# Nanobody variants against a nuclear transport factor 2 family protein

The target was a nuclear transport factor 2 family protein from Gammaproteobacteria.

Target sequence: MCKQQDQADFQRVTDVVQRYFTGLHHGDSQLLSSIFHPDAYLKAPQLRRGLAEWLSLVEQRAKPIDNGDSFDYQILSIDVIGQQAMVKVLCPLLGRTYIDFLGLLYEDQQWRIVNKMYADIE

Starting nanobody, numbered sequentially rather than by an antibody scheme: EVQLVESGGGLVQPGGSLTLSCAASGSISSGNRLAWYRQAPGKKRELVAGILSNGRTNYMDSVKGRFTISRDNAKNSVYLQMNSLRAEDTAVYYCAAFIIGPDERPYWGQGTLVTVSS

Here is the predicted structure of the unmutated complex.
């Protein structure tokens, strides 16, 4: 019972993160919009970018799929506690390599990303 | 639809070795990313070792030189050879597969327990 519920939560969070990778790879702003909370922010030192602004940038930039980039995004760790999760991911994206810290909440019977804090490591 | 089943976990002394195996019920192509993760009680699930889409391997820092991931596509299997085991390696180990495609879903195994204790 508890083991099955824990596995389901990891699966659901992982599904959201896999859709995040797919959305990034295809430059699919509709898919990304579907898995982010409308109030979500992207953050880095000296940067606070709202969801709508970020989705507009995704639409305007090159798409990794069109560049022939490899689909090599990875989940580095998953921490799920109740209805909250923190997922650390590696994103080799458009010639750069990023580490994202994704904060997710379970609300309205769905997991959504509410926070993307990231670091460019190359 | 892929099911992943881990085996080979157990109780082992510090300094010992174990080989974990993961058998897939469906075809795993050479382009799929395969990995072993682990989770200790109250801790996050973390990547231990992976095989990338180009065939290269990667490891978390604490296991480099001690653990080896390998795959056998003919047997639809992935392995984790664990040597020089330490108490901090105690965890449930999960096999994972990330299949590339428009409807791709990640697949997790049920886990196999590794206990490293005197």
């Amino acid at each position: 019972m508890c083991k099955q519920q824990d596995q389901a939560d990891f699966q659901r969070v992982t599904d959201v993160v896999q859709r995040y990778f797919t959305g990034l790879h295809h430059g699919d702003s509709q898919l990304l919009s579907s898995i982010f909370h409308p109030d979500a922010y992207l953050k880095a030192p000296q940067l606070r970018r709202g969801l709508a602004e970020w989705l507009s940038l995704v639409e305007q930039r090159a798409k990794p799929i069109d560049n022939g980039d490899s689909f090599d995004y990875q989940i580095l760790s998953i921490d799920v506690i109740g209805q909250q999760a923190m997922v650390k991911v590696l994103c080799p994206l458009l010639g750069r390599t990023y580490i994202d810290f994704l904060g997710l909440l379970y609300e309205d019977q769905q997991w959504r990303i509410v926070n993307k804090m990231y670091a460019d490591i190359e | 639809e892929v099911q992943l089943v881990e085996s080979g976990g157990g109780l082992v002394q510090p300094g010992g070795s174990l080989t974990l195996s993961c058998a897939a019920s469906g075809s795993i192509s050479s382009g799929n990313r395969l990995a072993w993760y682990r989770q200790a009680p109250g801790k996050k699930r973390e990547l231990v070792a992976g095989i990338l889409s180009n065939g290269r391997t990667n490891y978390m820092d604490s296991v480099k030189g001690r653990f080896t991931i390998s795959r056998d596509n003919a047997k639809n299997s992935v392995y984790l050879q664990m040597n020089s085991l330490r108490a901090e390696d105690t965890a449930v180990y999960y096999c994972a597969a990330f299949i590339i495609g428009p409807d791709e879903r990640p697949y997790w195994g049920q886990g196999t327990l590794v206990t490293v204790s005197s």

All structures and changes in binding described here were computed predictions, and none was checked by experiment.

## CDR1 and the target loop at Phe71 to Tyr73

Step 1 applied p.Arg33Phe/p.Pro106Ile to the starting nanobody, which served as the first reference. In CDR1, Arg33 lay against target Phe71 and Asp72 and hydrogen-bonded to the backbone of Tyr73. In CDR3, Pro106 rested on target Thr14 and Gln18, with a hydrogen bond from its backbone to Gln11. The variant was predicted to bind far more weakly. It gave no reliable model of the complex, and the loss could not be divided between the two mutations.

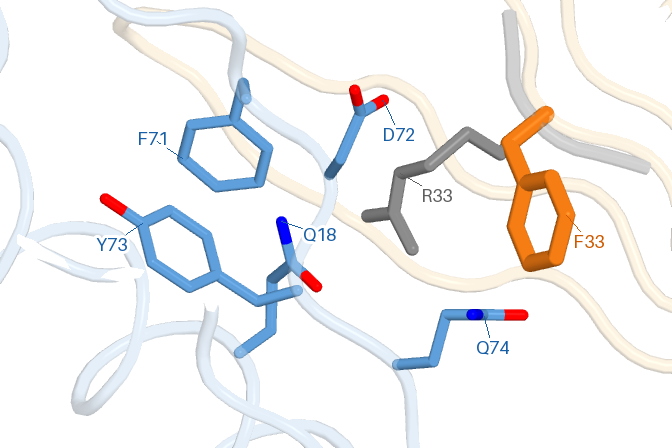
p.Arg33Phe overlaid on the reference pose near target Phe71, Asp72 and Tyr73, with the old side chain gray, the new one orange and target residues blue. Throughout, dashed lines are the polar contacts of just the one model drawn; the text follows the consensus of the predictions, so the two can differ.

Step 2, p.Arg33Glu/p.Phe98Leu, reversed the charge at the same CDR1 position and shrank a CDR3 side chain that touched target Thr14. Predicted affinity was much lower, and the binder could not be placed with confidence. A glutamate might have been repelled by target Asp72, though removing the Phe98 ring could also have contributed.

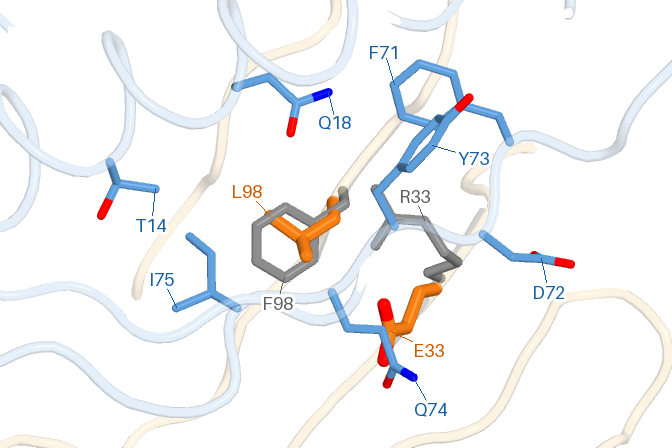
p.Arg33Glu/p.Phe98Leu overlaid on the reference pose, with target Thr14, Gln18 and Phe71 to Ile75.

In step 3, p.Arg33Tyr alone replaced the arginine lying along target Phe71 to Tyr73. This design was far inferior by the score and had no dependable pose. Tyrosine can both pack and donate a hydrogen bond, but its rigid ring probably could not fit where the slender, flexible arginine did.

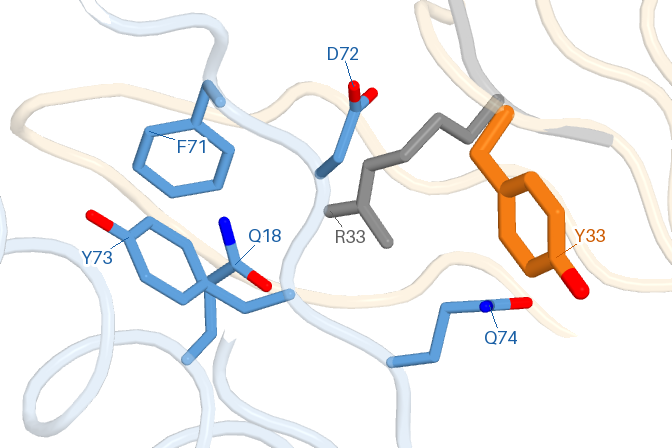
p.Arg33Tyr superimposed on the reference pose beside target Gln18 and Phe71 to Gln74.

Step 4 exchanged that arginine for a shorter, nonpolar side chain with p.Arg33Leu. The variant was predicted to bind worse. The nanobody adopted a different pose, in which Leu33 touched target Asn67. Leucine lacks arginine's reach and charge, which may explain why the original arrangement did not hold.

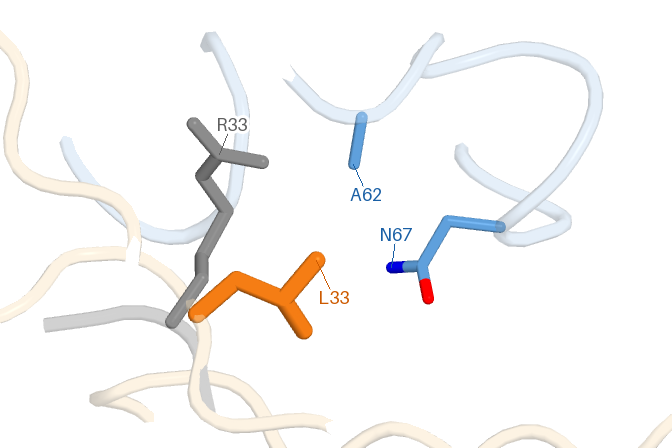
p.Arg33Leu near target Ala62 and Asn67, with the reference binder overlaid on the variant's pose.

Step 5, p.Arg33Leu/p.Asn58Thr, paired the same leucine with a mutation in CDR2, where Asn58 hydrogen-bonded to target Gln74. Predicted affinity fell far below that of the reference, and no credible pose emerged. Since the leucine alone had cost less, Asn58 probably helped, at least in this background. Threonine may have been too short to reach Gln74.

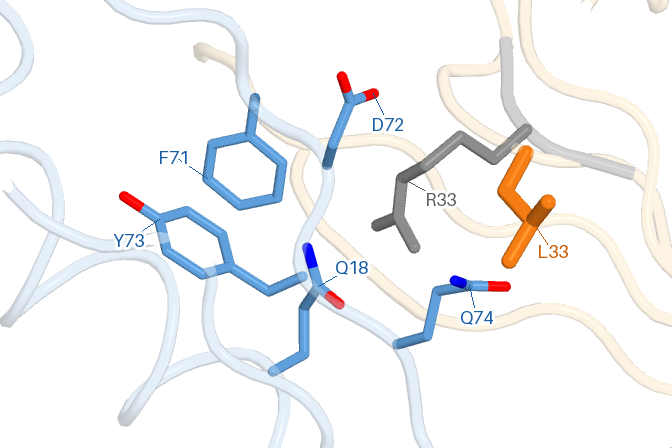
The p.Arg33Leu mutation of step 5 on the reference pose, with target Gln18 and Phe71 to Gln74.

## CDR3 on the target helix, and CDR2 at Gln74

Step 6 introduced p.Arg105Asp into CDR3, where Arg105 formed a salt bridge with Asp15 on a target helix. The design was predicted to bind much worse. Its placement was too uncertain to read contacts from, but the likely cause was the loss of an attractive charge pair, with two carboxylates left facing each other.

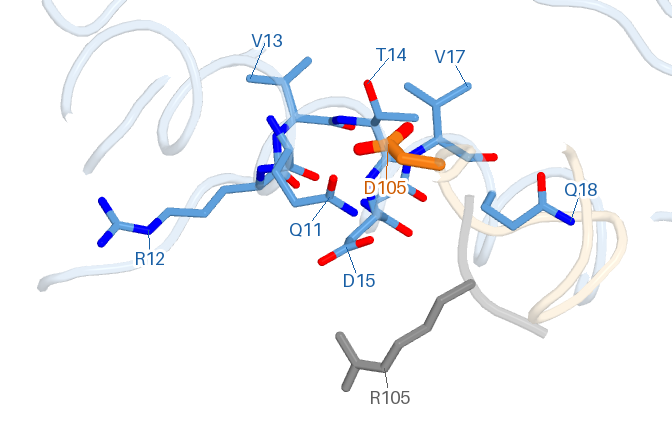
p.Arg105Asp overlaid on the reference pose along target Gln11 to Gln18, including Asp15.

Step 7 was p.Leu52Tyr/p.Glu104Ser. Leu52 of CDR2 leaned on target Gln74, while Glu104 of CDR3 only grazed target Gln18. By the score, the pair was far inferior to the reference, and the complex could not be modelled convincingly. The larger tyrosine may have crowded Gln74, but neither mutation was tested alone.

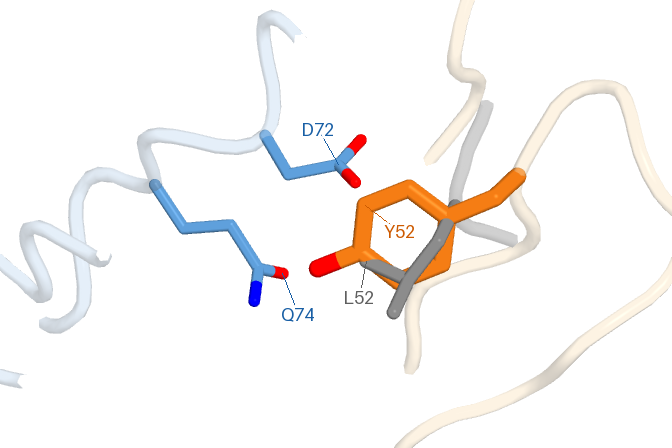
p.Leu52Tyr superimposed on the reference pose next to target Asp72 and Gln74.

Step 8, still on the starting design, made p.Ile99Arg at a CDR3 position that had no consistent contact with the target. The variant was predicted to bind far more tightly and became the reference, so Arg99 was carried forward. The new residue hydrogen-bonded to target Gln18 through its backbone rather than its charged side chain. Removing a hydrophobic, beta-branched isoleucine may have let the loop settle better against the helix.

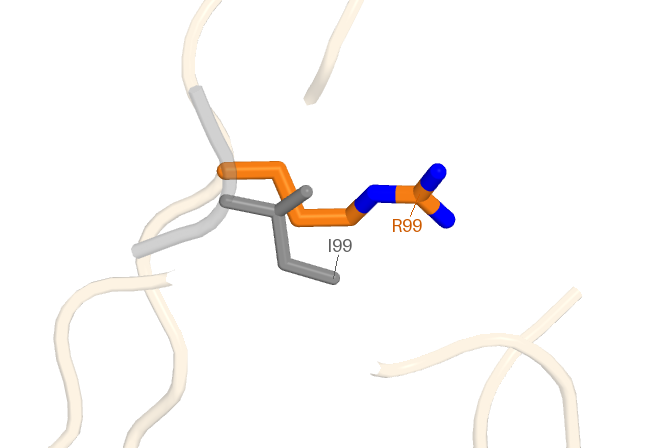
p.Ile99Arg in close-up, with no target residue near enough to be drawn.

Step 9 tested p.Pro106Ile by itself. In the new reference, Pro106 touched target Thr14, Asp15 and Gln18, and its backbone bonded to Gln11. Predicted affinity was lower. Ile106 kept the backbone bond and lay against target Thr14, Gln18 and Ile75, but no longer Asp15. Further along the binder, Gly109 lost its backbone hydrogen bond to target Gln7. Proline's ring restricts the backbone, and it may have held this stretch in a shape that matched the helix.

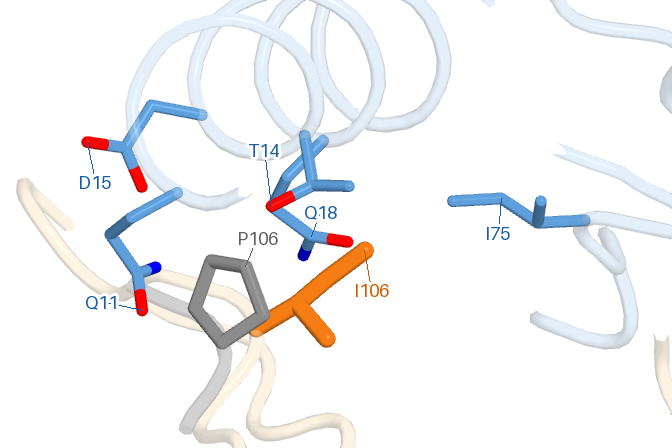
p.Pro106Ile among target Gln11, Thr14, Asp15, Gln18 and Ile75.

Step 10 combined two CDR3 mutations, p.Ile100Val/p.Arg105Glu. Ile100 sat against target Phe71, and Arg105 touched target Gln11 as well as pairing with Asp15. The design was predicted to bind far more weakly, with no trustworthy pose. As in step 6, an acid had replaced the partner of Asp15, which seemed the likelier cause. Any cost of the smaller valine could not be separated out.

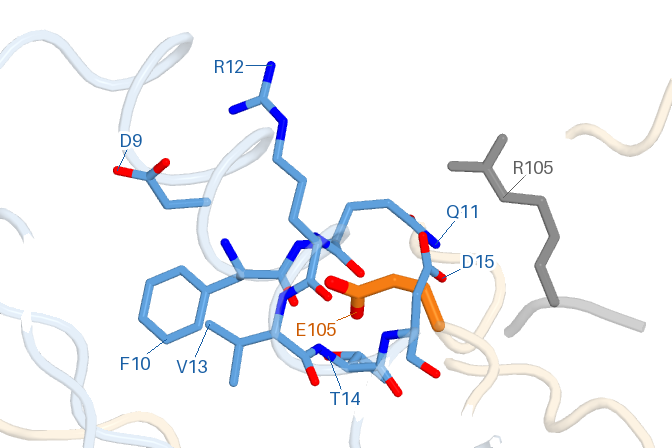
p.Arg105Glu overlaid on the reference pose beside target Asp9 to Asp15.

In step 11, p.Arg105Leu put an uncharged residue in place of the arginine that met target Gln11 and Asp15. The result was much inferior by the score. Leu105 made only glancing contact with Asp15. Because leucine brings no charge repulsion, this suggested that losing the arginine and its salt bridge was costly in itself.

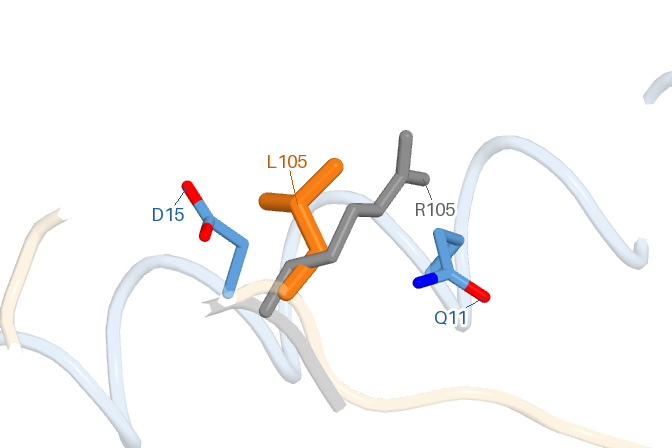
p.Arg105Leu with target Gln11 and Asp15.

Step 12, p.Arg99His, altered the residue whose backbone bonded to target Gln18. Predicted affinity was essentially unchanged, and the reference kept Arg99. His99 made the same backbone bond. Histidine is shorter and mostly neutral, so the gain in step 8 probably owed more to removing isoleucine than to adding a positive charge.

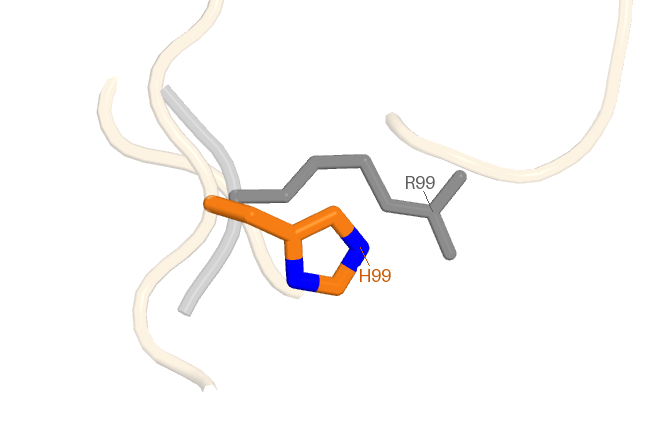
p.Arg99His in close-up, with no target residue within drawing range.

## The CDR loops around target Phe71 to Gln74

Step 13 was p.Arg33Tyr/p.Arg56Tyr. In the reference, Arg33 touched target Phe71 and bonded to the backbone of Tyr73, while Arg56 of CDR2 formed a salt bridge with target Asp72. The double mutant was predicted to bind far worse, and its position on the target was unresolved. Tyr33 alone had caused a large loss in step 3, so this result said little about Tyr56.

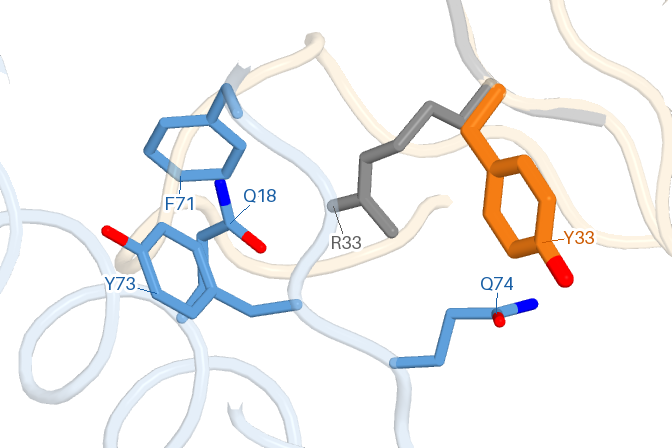
p.Arg33Tyr on the reference pose, with target Gln18, Phe71, Tyr73 and Gln74.

Step 14, p.Arg56Lys, kept a positive charge at the position paired with target Asp72. The variant was about level with the reference by the score, and Arg56 stayed. Lys56 made no persistent contact with the target, so this salt bridge appeared dispensable, at least while a positive charge remained nearby. Salt bridges open to water often contribute little.

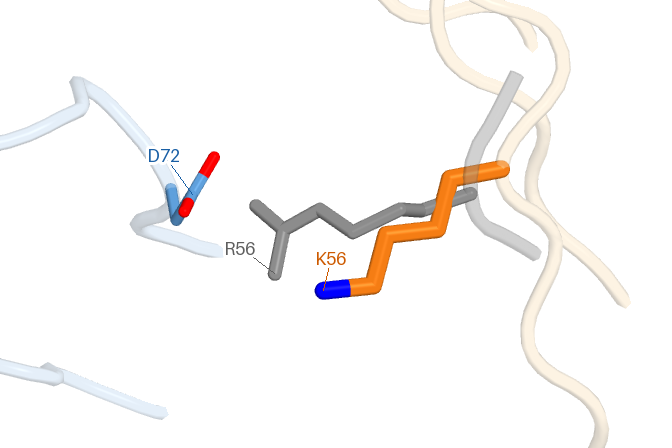
p.Arg56Lys beside target Asp72.

Step 15 introduced p.Gly31Met/p.Asp103Arg, in CDR1 and CDR3 respectively. Neither original residue had a lasting contact with the target. The variant was predicted to bind better and became the reference, with both mutations carried forward. Met31 and Arg103 made no steady contacts either, but binder Asn32 gained a hydrogen bond to the backbone of target Phe71. Replacing a flexible glycine may have steadied CDR1, or the charge reversal may have suited the target's acidic residues. The contacts did not show which mutation was responsible.

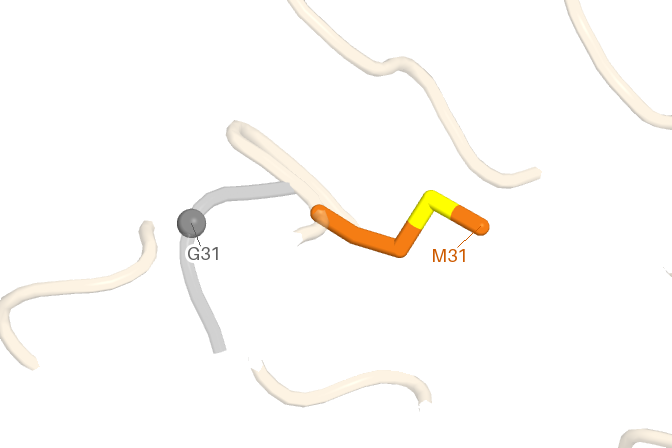
p.Gly31Met in close-up, with no target residue close enough to appear.

Step 16 made p.Arg33His in this reference, where Arg33 lay against target Gln74. Predicted affinity was far lower, and the mutation was not kept. The nanobody moved to another pose, with His33 on target Ala62. Arg33 therefore seemed to matter even without its bond to Tyr73, perhaps because its length and charge helped orient the binder.

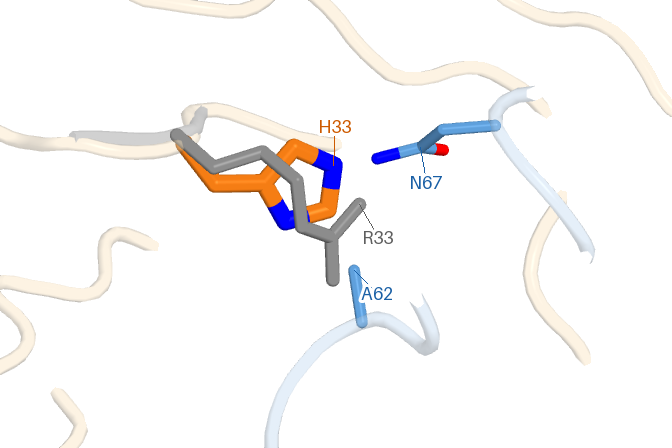
p.Arg33His near target Ala62 and Asn67, with the reference binder overlaid on the variant's pose.

## The whole interface

The best design came from step 15 and carried p.Gly31Met/p.Ile99Arg/p.Asp103Arg. It was predicted to bind far more tightly than the starting nanobody, and its interface was modelled with confidence.

Its sequence: EVQLVESGGGLVQPGGSLTLSCAASGSISSMNRLAWYRQAPGKKRELVAGILSNGRTNYMDSVKGRFTISRDNAKNSVYLQMNSLRAEDTAVYYCAAFRIGPRERPYWGQGTLVTVSS

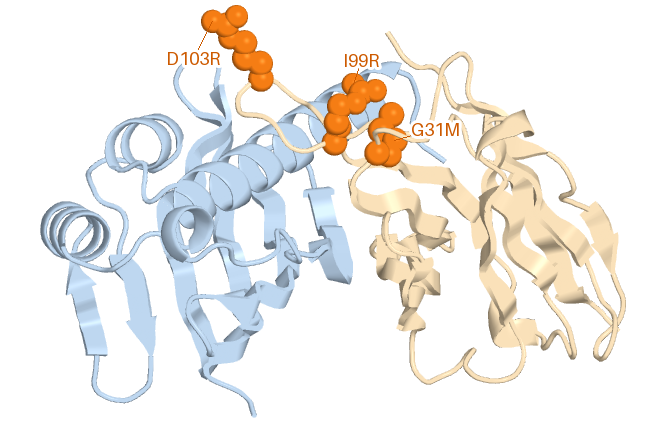
The final complex, with the target pale blue, the binder pale orange and the side chains that differ from the start as orange spheres.

The predictions favored a binder that engaged the target's strand, helix and loop together. The nanobody framework held the strand. Arg45 and Leu47 made backbone-to-backbone hydrogen bonds with target Ile78 and Leu76, Tyr37 bonded to the backbone of target Ile75, and Trp108 spanned target Ile78 and Thr14 on the helix. These positions were never mutated, so their importance rested on the modelled contacts alone.

At the helix, the predictions favored arginine at binder position 105, opposite target Asp15, and proline over isoleucine at 106. Binder position 99 did about equally well with arginine or histidine, each offering its backbone to target Gln18. Around the target loop, arginine at binder position 33 outperformed every replacement tried. Binder Asn58 on target Gln74 also appeared worth keeping, while the contacts of binder Asn32 and Ile100 with target Phe71 were not tested in isolation. Binder position 56 accepted arginine or lysine, and Met31 and Arg103 were supported only as a pair.

Overall, the predictions favored keeping the main contact residues and varying the loop positions beside them, since both gains came from residues that had no steady contact beforehand. They argued against an aromatic residue, histidine or leucine at binder position 33, isoleucine at 99 or 106, and an acid or leucine at 105.